# A minibinder against a Rhodobacterales transcription elongation factor

The surface this binder covers, on a transcription elongation factor from Rhodobacterales, is a hydrophobic patch formed by strands and a little helix, bordered by loops and positively charged side chains. The 81-residue minibinder meets it with its second and fourth helices.

Target sequence: MAEIDKEALRRAMLALEKEELDSAREHYAAHLADARLAENEPHESDEMAAARTAADLAHGFDGPIHDHEAKIAALDALDFRPREDVGPGAVVCLGGRWFVVAVATGKFEQDGTTYMGLSLDAPIYRAMEGLTEGETVSFGGRRMRVDAVL

Starting binder: GKSVEEQARDILRLAASGEPSYEEIARRLRALAEEPGALEAYAEVIRELSRMKPKDPEHIAEREIVLEDQLADLEELRRQQ

Computed backbone of the complex, before any changes:
């Protein structure tokens, strides 16, 4: 039976968020570079408008950058020590599906197991908050058992 | 009551809303699957839901649970044919 290393999970989730943050920053920097390159050449007004458009596109990445920074901060701050009830920092198997109560993510794999991150605002987290192994929750007309809380 | 086609459209409309409830979508999908002659409409709704991108990351987990459960139910219904 595989043992789940919760600190390895935190590191994996941090790595995913840092990759997304780097990508958002690279897009921002690339658009800014396009805007500055057009500004440094003697150009007609049409080319200056294109530079301004590139600057506007770069600015559109501020939101994603802030989102990923907030998730990284949340992951760093959460207490991932073992626990027996569903709460912040818990790793939960619900109905055979693995979740990490931390920040919302898509599916990711770690050591052969698929997980999804749940924010503290996620409806499925709120439905199982405070439950322990063996308890059940109803979701979508189906009862699901909390198979494990780590 | 509502036709199979109308039920299918209502589910897709709900999923396309700004704040979809995947719990309600699951309930409606289960009701649709129980309608006589609805198997193809049920399969089509699941296919269309799978193509939609969730707008809010808070609903990714609920969407995945619902879709996986409904796909399994669809496969079981097809085996019974």
């Amino acid at each position: 039976m595989a043992e789940i290393d919760k600190e390895a999970l935190r590191r994996a989730m941090l790595a995913l968020e840092k990759e997304e943050l780097d990508s958002a920053r690279e897009h921002y920097a690339a658009h800014l570079a396009d805007a500055r390159l057009a500004e440094n050449e003697p150009h007609e007004s049409d080319e200056m408008a294109a530079a301004r458009t590139a600057a506007d596109l770069a600015h559109g990445f501020d939101g994603p950058i802030h989102d990923h920074e907030a998730k990284i901060a949340a992951l760093d701050a959460l207490d991932f020590r073992p626990r027996e009830d569903v709460g912040p920092g818990a790793v939960v198997c619900l109905g055979g599906r693995w979740f990490v109560v931390a920040v919302a993510t898509g599916k990711f794999e770690q050591d052969g197991t698929t997980y999804m991150g749940l924010s503290l605002d996620a409806p499925i987290y709120r439905a199982m908050e405070g439950l322990t192994e063996g308890e059940t929750v109803s979701f979508g007309g189906r009862r699901m058992r909390v198979d494990a809380v780590l | 009551g509502k036709s199979v086609e109308e039920q299918a459209r209502d589910i897709l409309r709900l999923a396309a809303s700004g704040e979809p409830s995947y719990e309600e979508i699951a309930r409606r999908l289960r009701a649709l699957a129980e309608e006589p002659g609805a198997l193809e409409a049920y399969a089509e709704v699941i296919r269309e839901l799978s193509r939609m991108k969730p707008k809010d990351p808070e609903h990714i987990a609920e969407r995945e649970i619902v879709l996986e459960d409904q796909l399994a139910d669809l496969e079981e219904l097809r085996r019974q044919q």

Every structure and binding effect here is computed, not measured. Each variant is made from the best design so far, the parent sequence, and compared with it. All edits are in the binder, and every residue numbered above 81 belongs to the target.

## Helix 4 and the charged rim

Q: Binder Pro57 grazes target Ala104, while Glu68 forms salt bridges with Arg97 and Lys107. Would P57V with E68Y be a gain or a loss for binding?

A: A large predicted loss. The variant has no reliable bound position, so its contacts are unknown. Tyrosine cannot replace glutamate's charge, which may matter, though losing proline could also alter the helix.

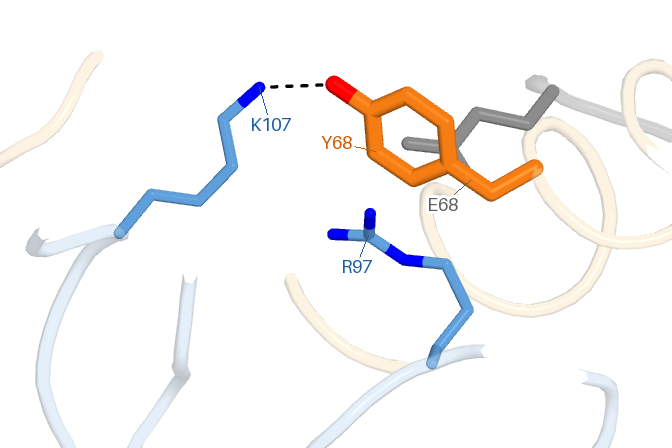
E68Y beside target Arg97 and Lys107, with the old side chain gray, the new one orange and target residues blue. Throughout, dashed lines are the polar contacts of just the one model drawn; the description keeps to bonds found in a majority of the models.

Q: Binder Glu23, on helix 2, rests against target Phe139, and Asp69, on helix 4, pairs with Arg97 and Arg142. Would E23M with D69S tighten or loosen the grip?

A: Loosen it, the prediction says. Met23 still meets Phe139, and Ser69 hydrogen-bonds to Arg142, but the salt bridges at 69 disappear. Serine may be too short to engage both arginines, although either edit could be responsible.

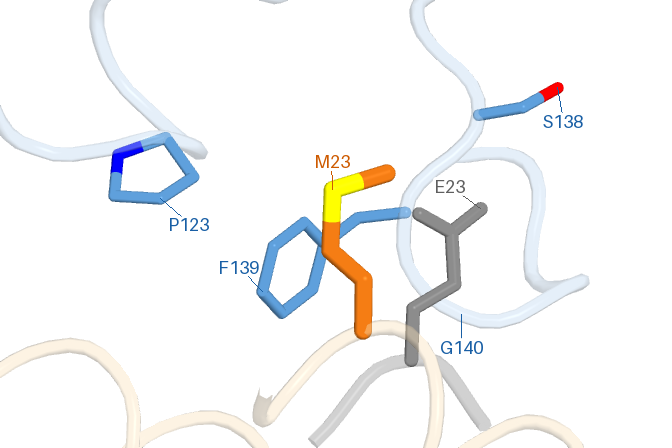
E23M beside target Pro123, Ser138, Phe139 and Gly140.

## The central hydrophobic patch

Q: Binder Glu62 lies against target Pro123, Ile124 and Phe139 and hydrogen-bonds to the Ile124 backbone. Ile65 contacts Arg97, Phe99 and Ile124. With E62W and I65Y, would the binder hold on more firmly?

A: No, it is expected to hold far less firmly. No dependable arrangement of the complex emerges. Two large rings plausibly overcrowd the middle of the interface.

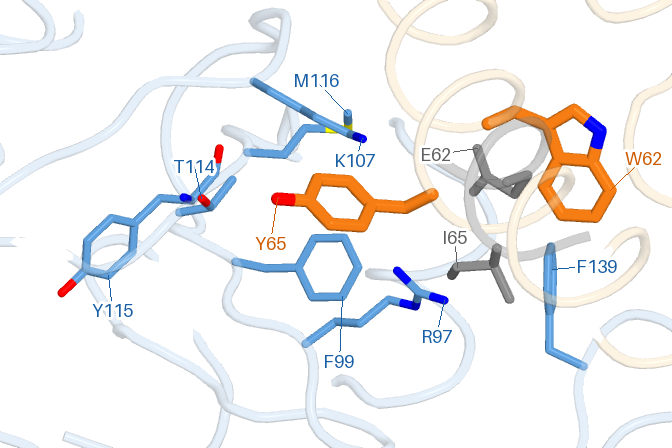
I65Y and E62W among target Arg97, Phe99, Met116 and Phe139.

Q: Binder Ile60 leans on target Met116, and Ile65 sits against Arg97, Phe99 and Ile124. What is the expected effect of I60L with I65Q?

A: Binding is expected to diminish greatly. Leu60 only brushes Thr105, Gly106 and Met116. Gln65 hydrogen-bonds to Arg97 and touches Met144, but leaves Phe99 and Ile124. A polar amide probably suits this oily patch poorly.

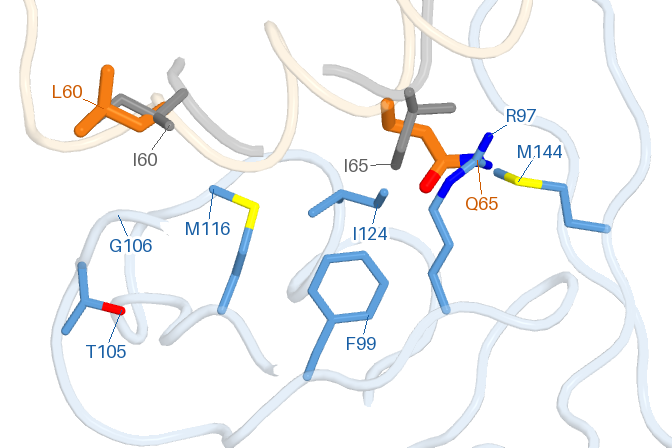
I65Q and I60L with target Arg97, Phe99, Met116, Ile124 and Met144.

Q: Binder Ile65 covers that same patch, a helical turn from Asp69 and its salt bridges to target Arg97 and Arg142. Would the variant with I65R and D69E bind better or worse than the parent sequence?

A: Far worse, as modelled, with no trustworthy placement on the target. Arginine would bring positive charge onto hydrophobic surface beside Arg97, a likely penalty, though the longer acid at 69 may contribute.

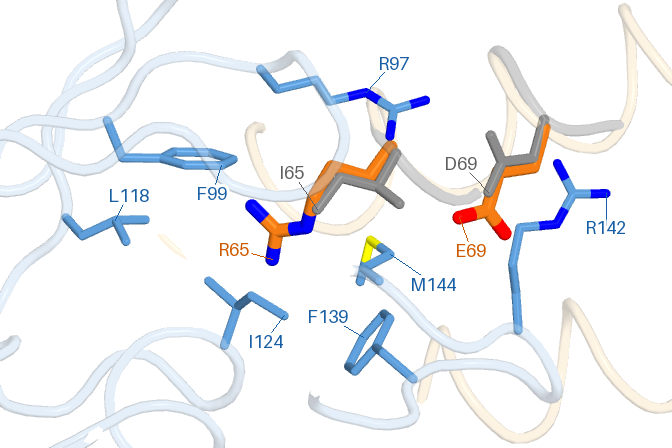
I65R and D69E, laid onto the parent's pose, near target Arg97, Phe99, Ile124 and Arg142.

Q: Binder Ala26 touches target Gly140, while Glu62 bonds to the Ile124 backbone beside Pro123 and Phe139. Do A26R and E62R make the binder stickier?

A: No, much less sticky by prediction, and where it would sit is unclear. Arginine's side chain cannot accept a hydrogen bond from a backbone NH as glutamate's can, and its bulk may be awkward at either position.

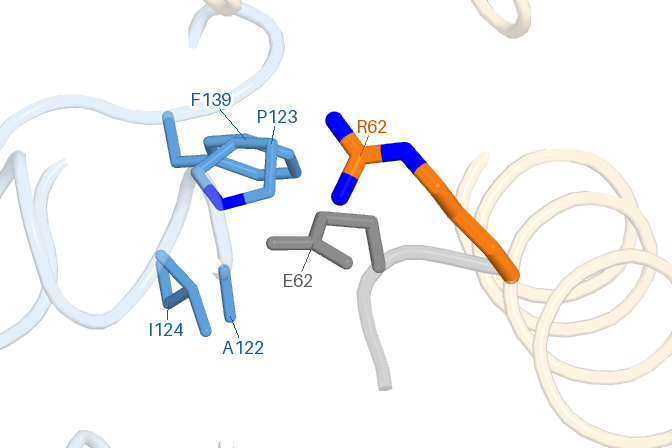
E62R, laid onto the parent's pose, beside target Ala122, Pro123, Ile124 and Phe139.

## The flanking loops and nearby strands

Q: Binder Ala26 again starts against target Gly140, and Asp69 between Arg97 and Arg142. Would A26G with D69N be a gain or a loss?

A: A predicted gain, and both edits enter the parent sequence. Gly26 scarcely reaches Gly140, while Asn69 lies against Arg142 and makes a backbone hydrogen bond with it. Binder Arg30 now bonds to the Gly141 backbone and Val66 meets Phe139, although Ile65 leaves Arg97. A closer fit around this loop may outweigh the lost salt bridges.

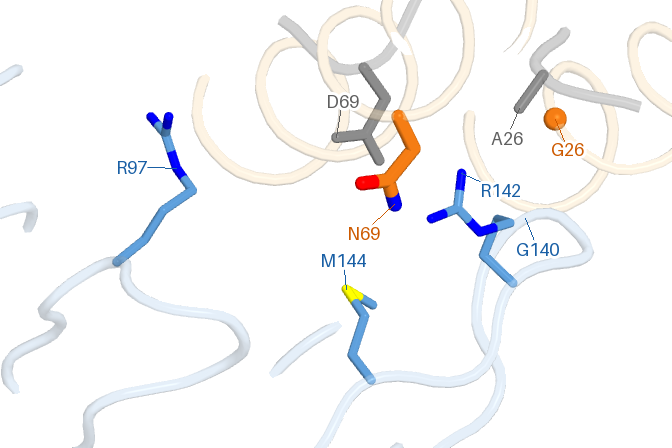
D69N and A26G with target Arg97, Gly140, Arg142 and Met144.

Q: Early in helix 4, binder Glu58 hydrogen-bonds to target Ser119, and Ile60 contacts Met116. Would E58K with I60L tighten or loosen the grip?

A: Tighten it, as computed, so both are carried forward. Lys58 merely skims Ala104, Ser119 and Ala122, Leu60 skims Thr105, Gly106 and Met116, and Ile65 loses Ile124. These contacts do not explain the gain. Since I60L is tolerated here, I65Q looks the likelier cause of their earlier joint loss.

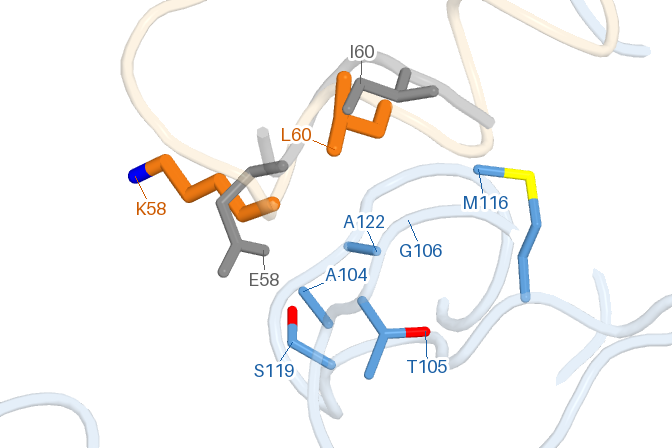
E58K and I60L near target Ala104, Thr105, Met116 and Ser119.

Q: Binder Leu60 lightly touches target Thr105, Gly106 and Met116, and Ala61 nestles against Phe99, Met116 and Leu118. With L60A and A61L, would the binder hold on more firmly?

A: No, far less firmly in the prediction. Ala60 has no lasting contact, and Leu61 keeps alanine's partners. Binder Glu64 stops nestling against Lys107 and Met116, despite new contacts farther along the helix. The larger residue at 61 may prop the helix away.

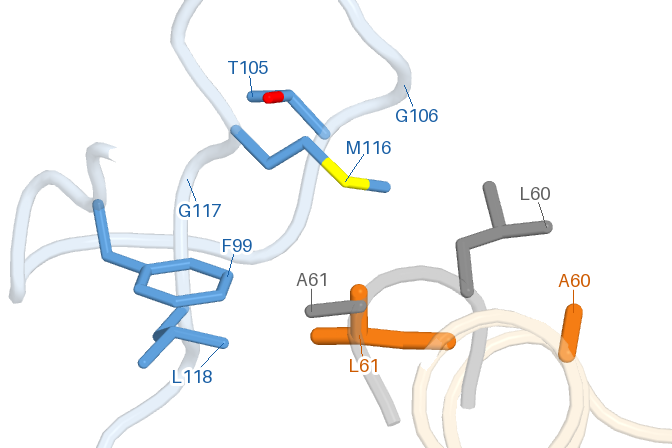
A61L and L60A beside target Phe99, Gly106, Met116 and Leu118.

Q: On helix 2, binder Glu23 meets target Phe139, and Arg30 hydrogen-bonds to the Gly141 backbone. What effect should we expect from E23V with R30H?

A: Sharply diminished binding is expected. Val23 retains Phe139, but His30 hardly reaches Gly141, and binder Glu68 loses its salt bridge to Lys107. Histidine is probably too short for arginine's bond, and valine is also less favorable in a helix.

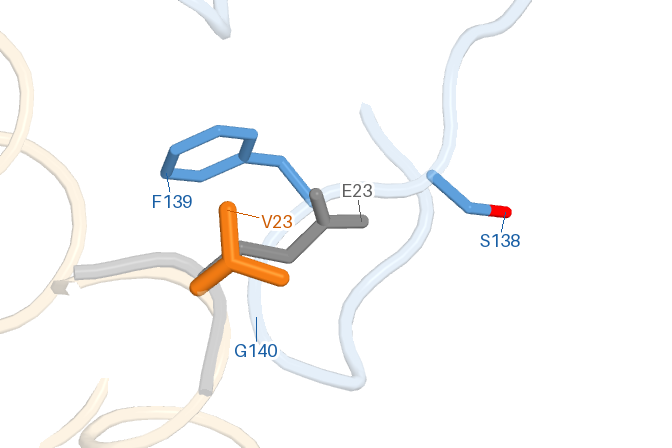
E23V beside target Ser138, Phe139 and Gly140.

Q: Binder Pro57 now rests on target Ala104, and Val66 on Phe139. Would the variant with P57Y and V66I bind better or worse than the parent sequence?

A: Much worse, by prediction. The binder shifts, neither new residue keeps a stable contact, and Ala61 parts from Phe99 and Met116. Extra bulk at either site may disturb how helix 4 sits.

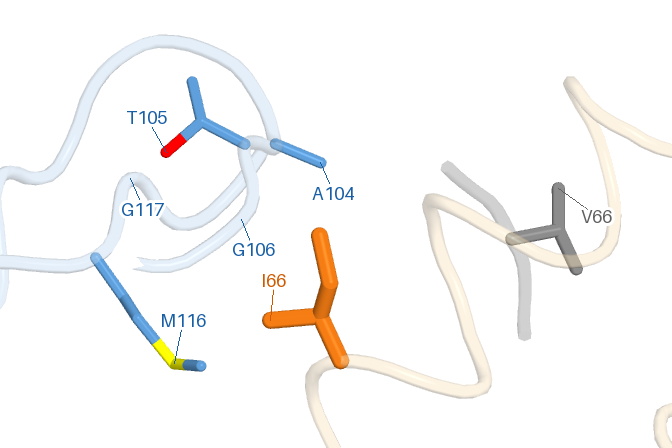
V66I, with the parent binder laid onto the variant's pose, and target Ala104, Thr105, Gly106 and Met116.

Q: Binder Lys58 skims target Ala104, Ser119 and Ala122, while Asn69 hydrogen-bonds with Arg97 and Arg142. Does restoring the starting residues, through K58E and N69D, make the binder stickier?

A: No, it is modelled as less sticky. Glu58 regains its Ser119 bond and touches Ala104, but Asp69 only grazes the arginines, and Glu68 loses its bridge to Lys107. This suggests that Lys58, Asn69 or both contribute to the earlier gains.

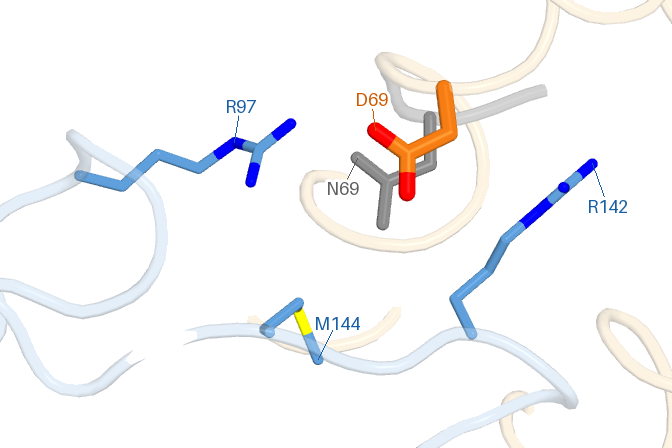
N69D beside target Arg97, Arg142 and Met144.

## Around target Ile124 and Phe99

Q: Binder Glu62 bonds to the target's Ile124 backbone, and Glu68 pairs with Arg97 and Lys107. Would E62R with E68M be a gain or a loss?

A: A heavy computed loss, with no convincing bound arrangement. Both edits remove an acid from its polar partners. Each position has featured in other large losses, so both acids probably matter, though neither is tested alone.

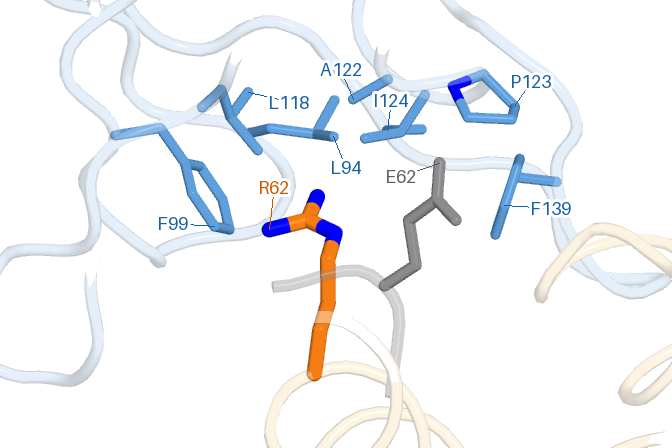
E62R, laid onto the parent's pose, among target Phe99, Pro123, Ile124 and Phe139.

Q: Besides its backbone bond, binder Glu62 presses against target Pro123, Ile124 and Phe139. Its neighbor Arg63 has no persistent target contact. Would E62D with R63H tighten or loosen the grip?

A: It is predicted to tighten, and both edits join the parent sequence. Asp62 keeps glutamate's contacts, and His63 stays uninvolved. Binder Tyr22 gains Phe139, Glu23 bonds to the Gly140 backbone, and Ile65 recovers Ile124, while Ala61 loses Met116. The shorter acid may draw the binder closer, though an indirect effect of His63 remains possible.

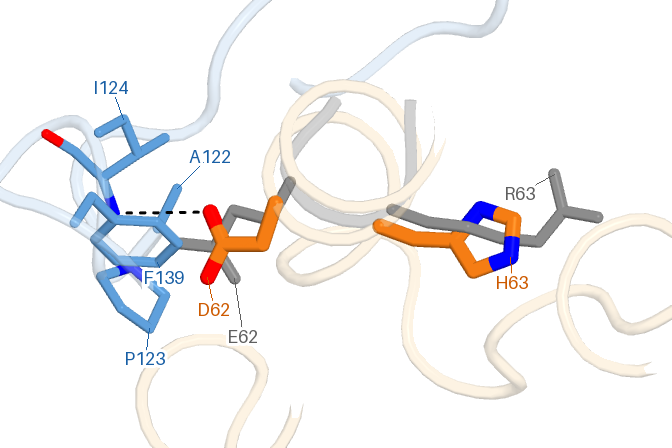
E62D and R63H near target Ala122, Pro123, Ile124 and Phe139.

Q: Binder Tyr22 lies against target Phe139, and Ile65 against Phe99, Ile124 and Met144. Given Y22Q and I65L, would the binder hold on more firmly?

A: No, the modelled hold is far weaker. Gln22 loses Phe139, Leu65 trades Phe99 for Arg97, and Glu23 loses its Gly140 bond. Giving up contact with either phenylalanine could explain this. Even an isomer of isoleucine can fit a surface differently.

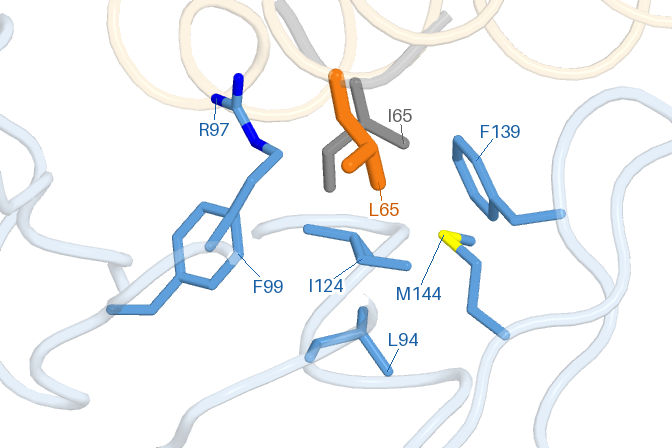
I65L among target Arg97, Phe99, Ile124 and Met144.

Q: Binder Ala61 touches target Phe99, and Glu68 bridges Arg97 and Lys107. In brief, what should A61F with E68D do to binding?

A: They are expected to diminish it. Phe61 adds Met116, Leu118 and Ile124, but Ile65 loses Phe99. Asp68 keeps the Arg97 bridge and drops Lys107. The ring may displace Ile65, and the shorter acid may be unable to span both partners.

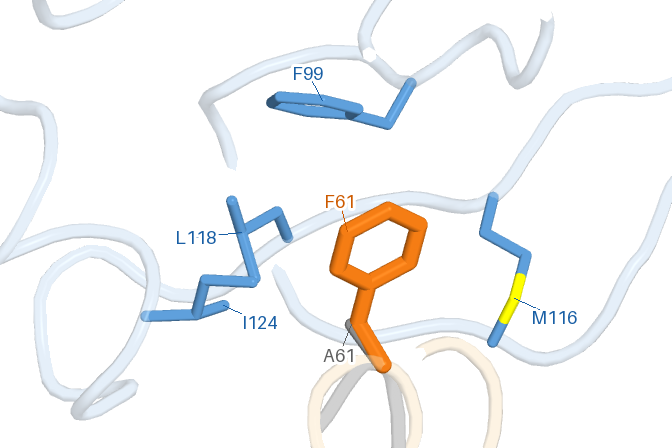
A61F among target Phe99, Met116, Leu118 and Ile124.

## The whole interface

The best design carries A26G, E58K, I60L, E62D, R63H and D69N, and is predicted to bind far better than the starting binder.

Final binder: GKSVEEQARDILRLAASGEPSYEEIGRRLRALAEEPGALEAYAEVIRELSRMKPKDPKHLADHEIVLENQLADLEELRRQQ

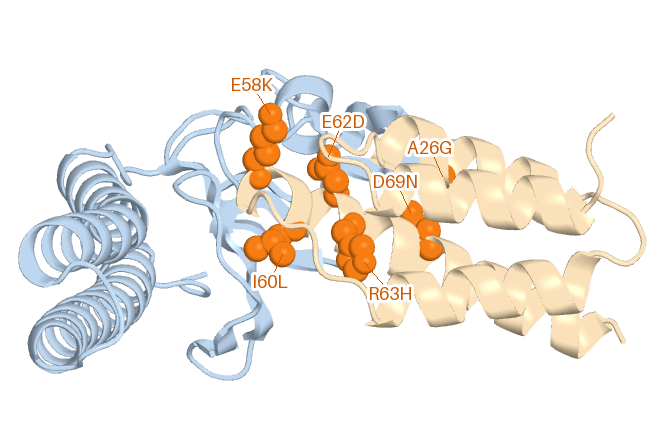
The final complex, with the target pale blue, the binder pale orange and side chains that differ from the start as orange spheres.

The edits come in pairs, so preferences at single positions are inferences. At the center, the predictions favor compact hydrophobic side chains on helix 4: Ala61 against target Phe99, Ile65 against Phe99, Ile124 and Met144, and Val66 against Phe139.

Around these, they favor polar groups of suitable length: Asp62 at the target's Ile124 backbone, Glu68 between Arg97 and Lys107, and neutral Asn69 between Arg97 and Arg142. Binder Glu64 and Asp73 add salt bridges to Lys107 and Arg142, respectively, but remain untested. On helix 2, the favored design sets aromatic Tyr22 against target Phe139, with Glu23 and Arg30 bonding to the adjoining loop's backbone and a small residue at 26.

The predictions argue against added bulk at binder positions 61, 62, 65 and 66, against polar or charged replacements for Ile65, and against removing the acids at 62 and 68.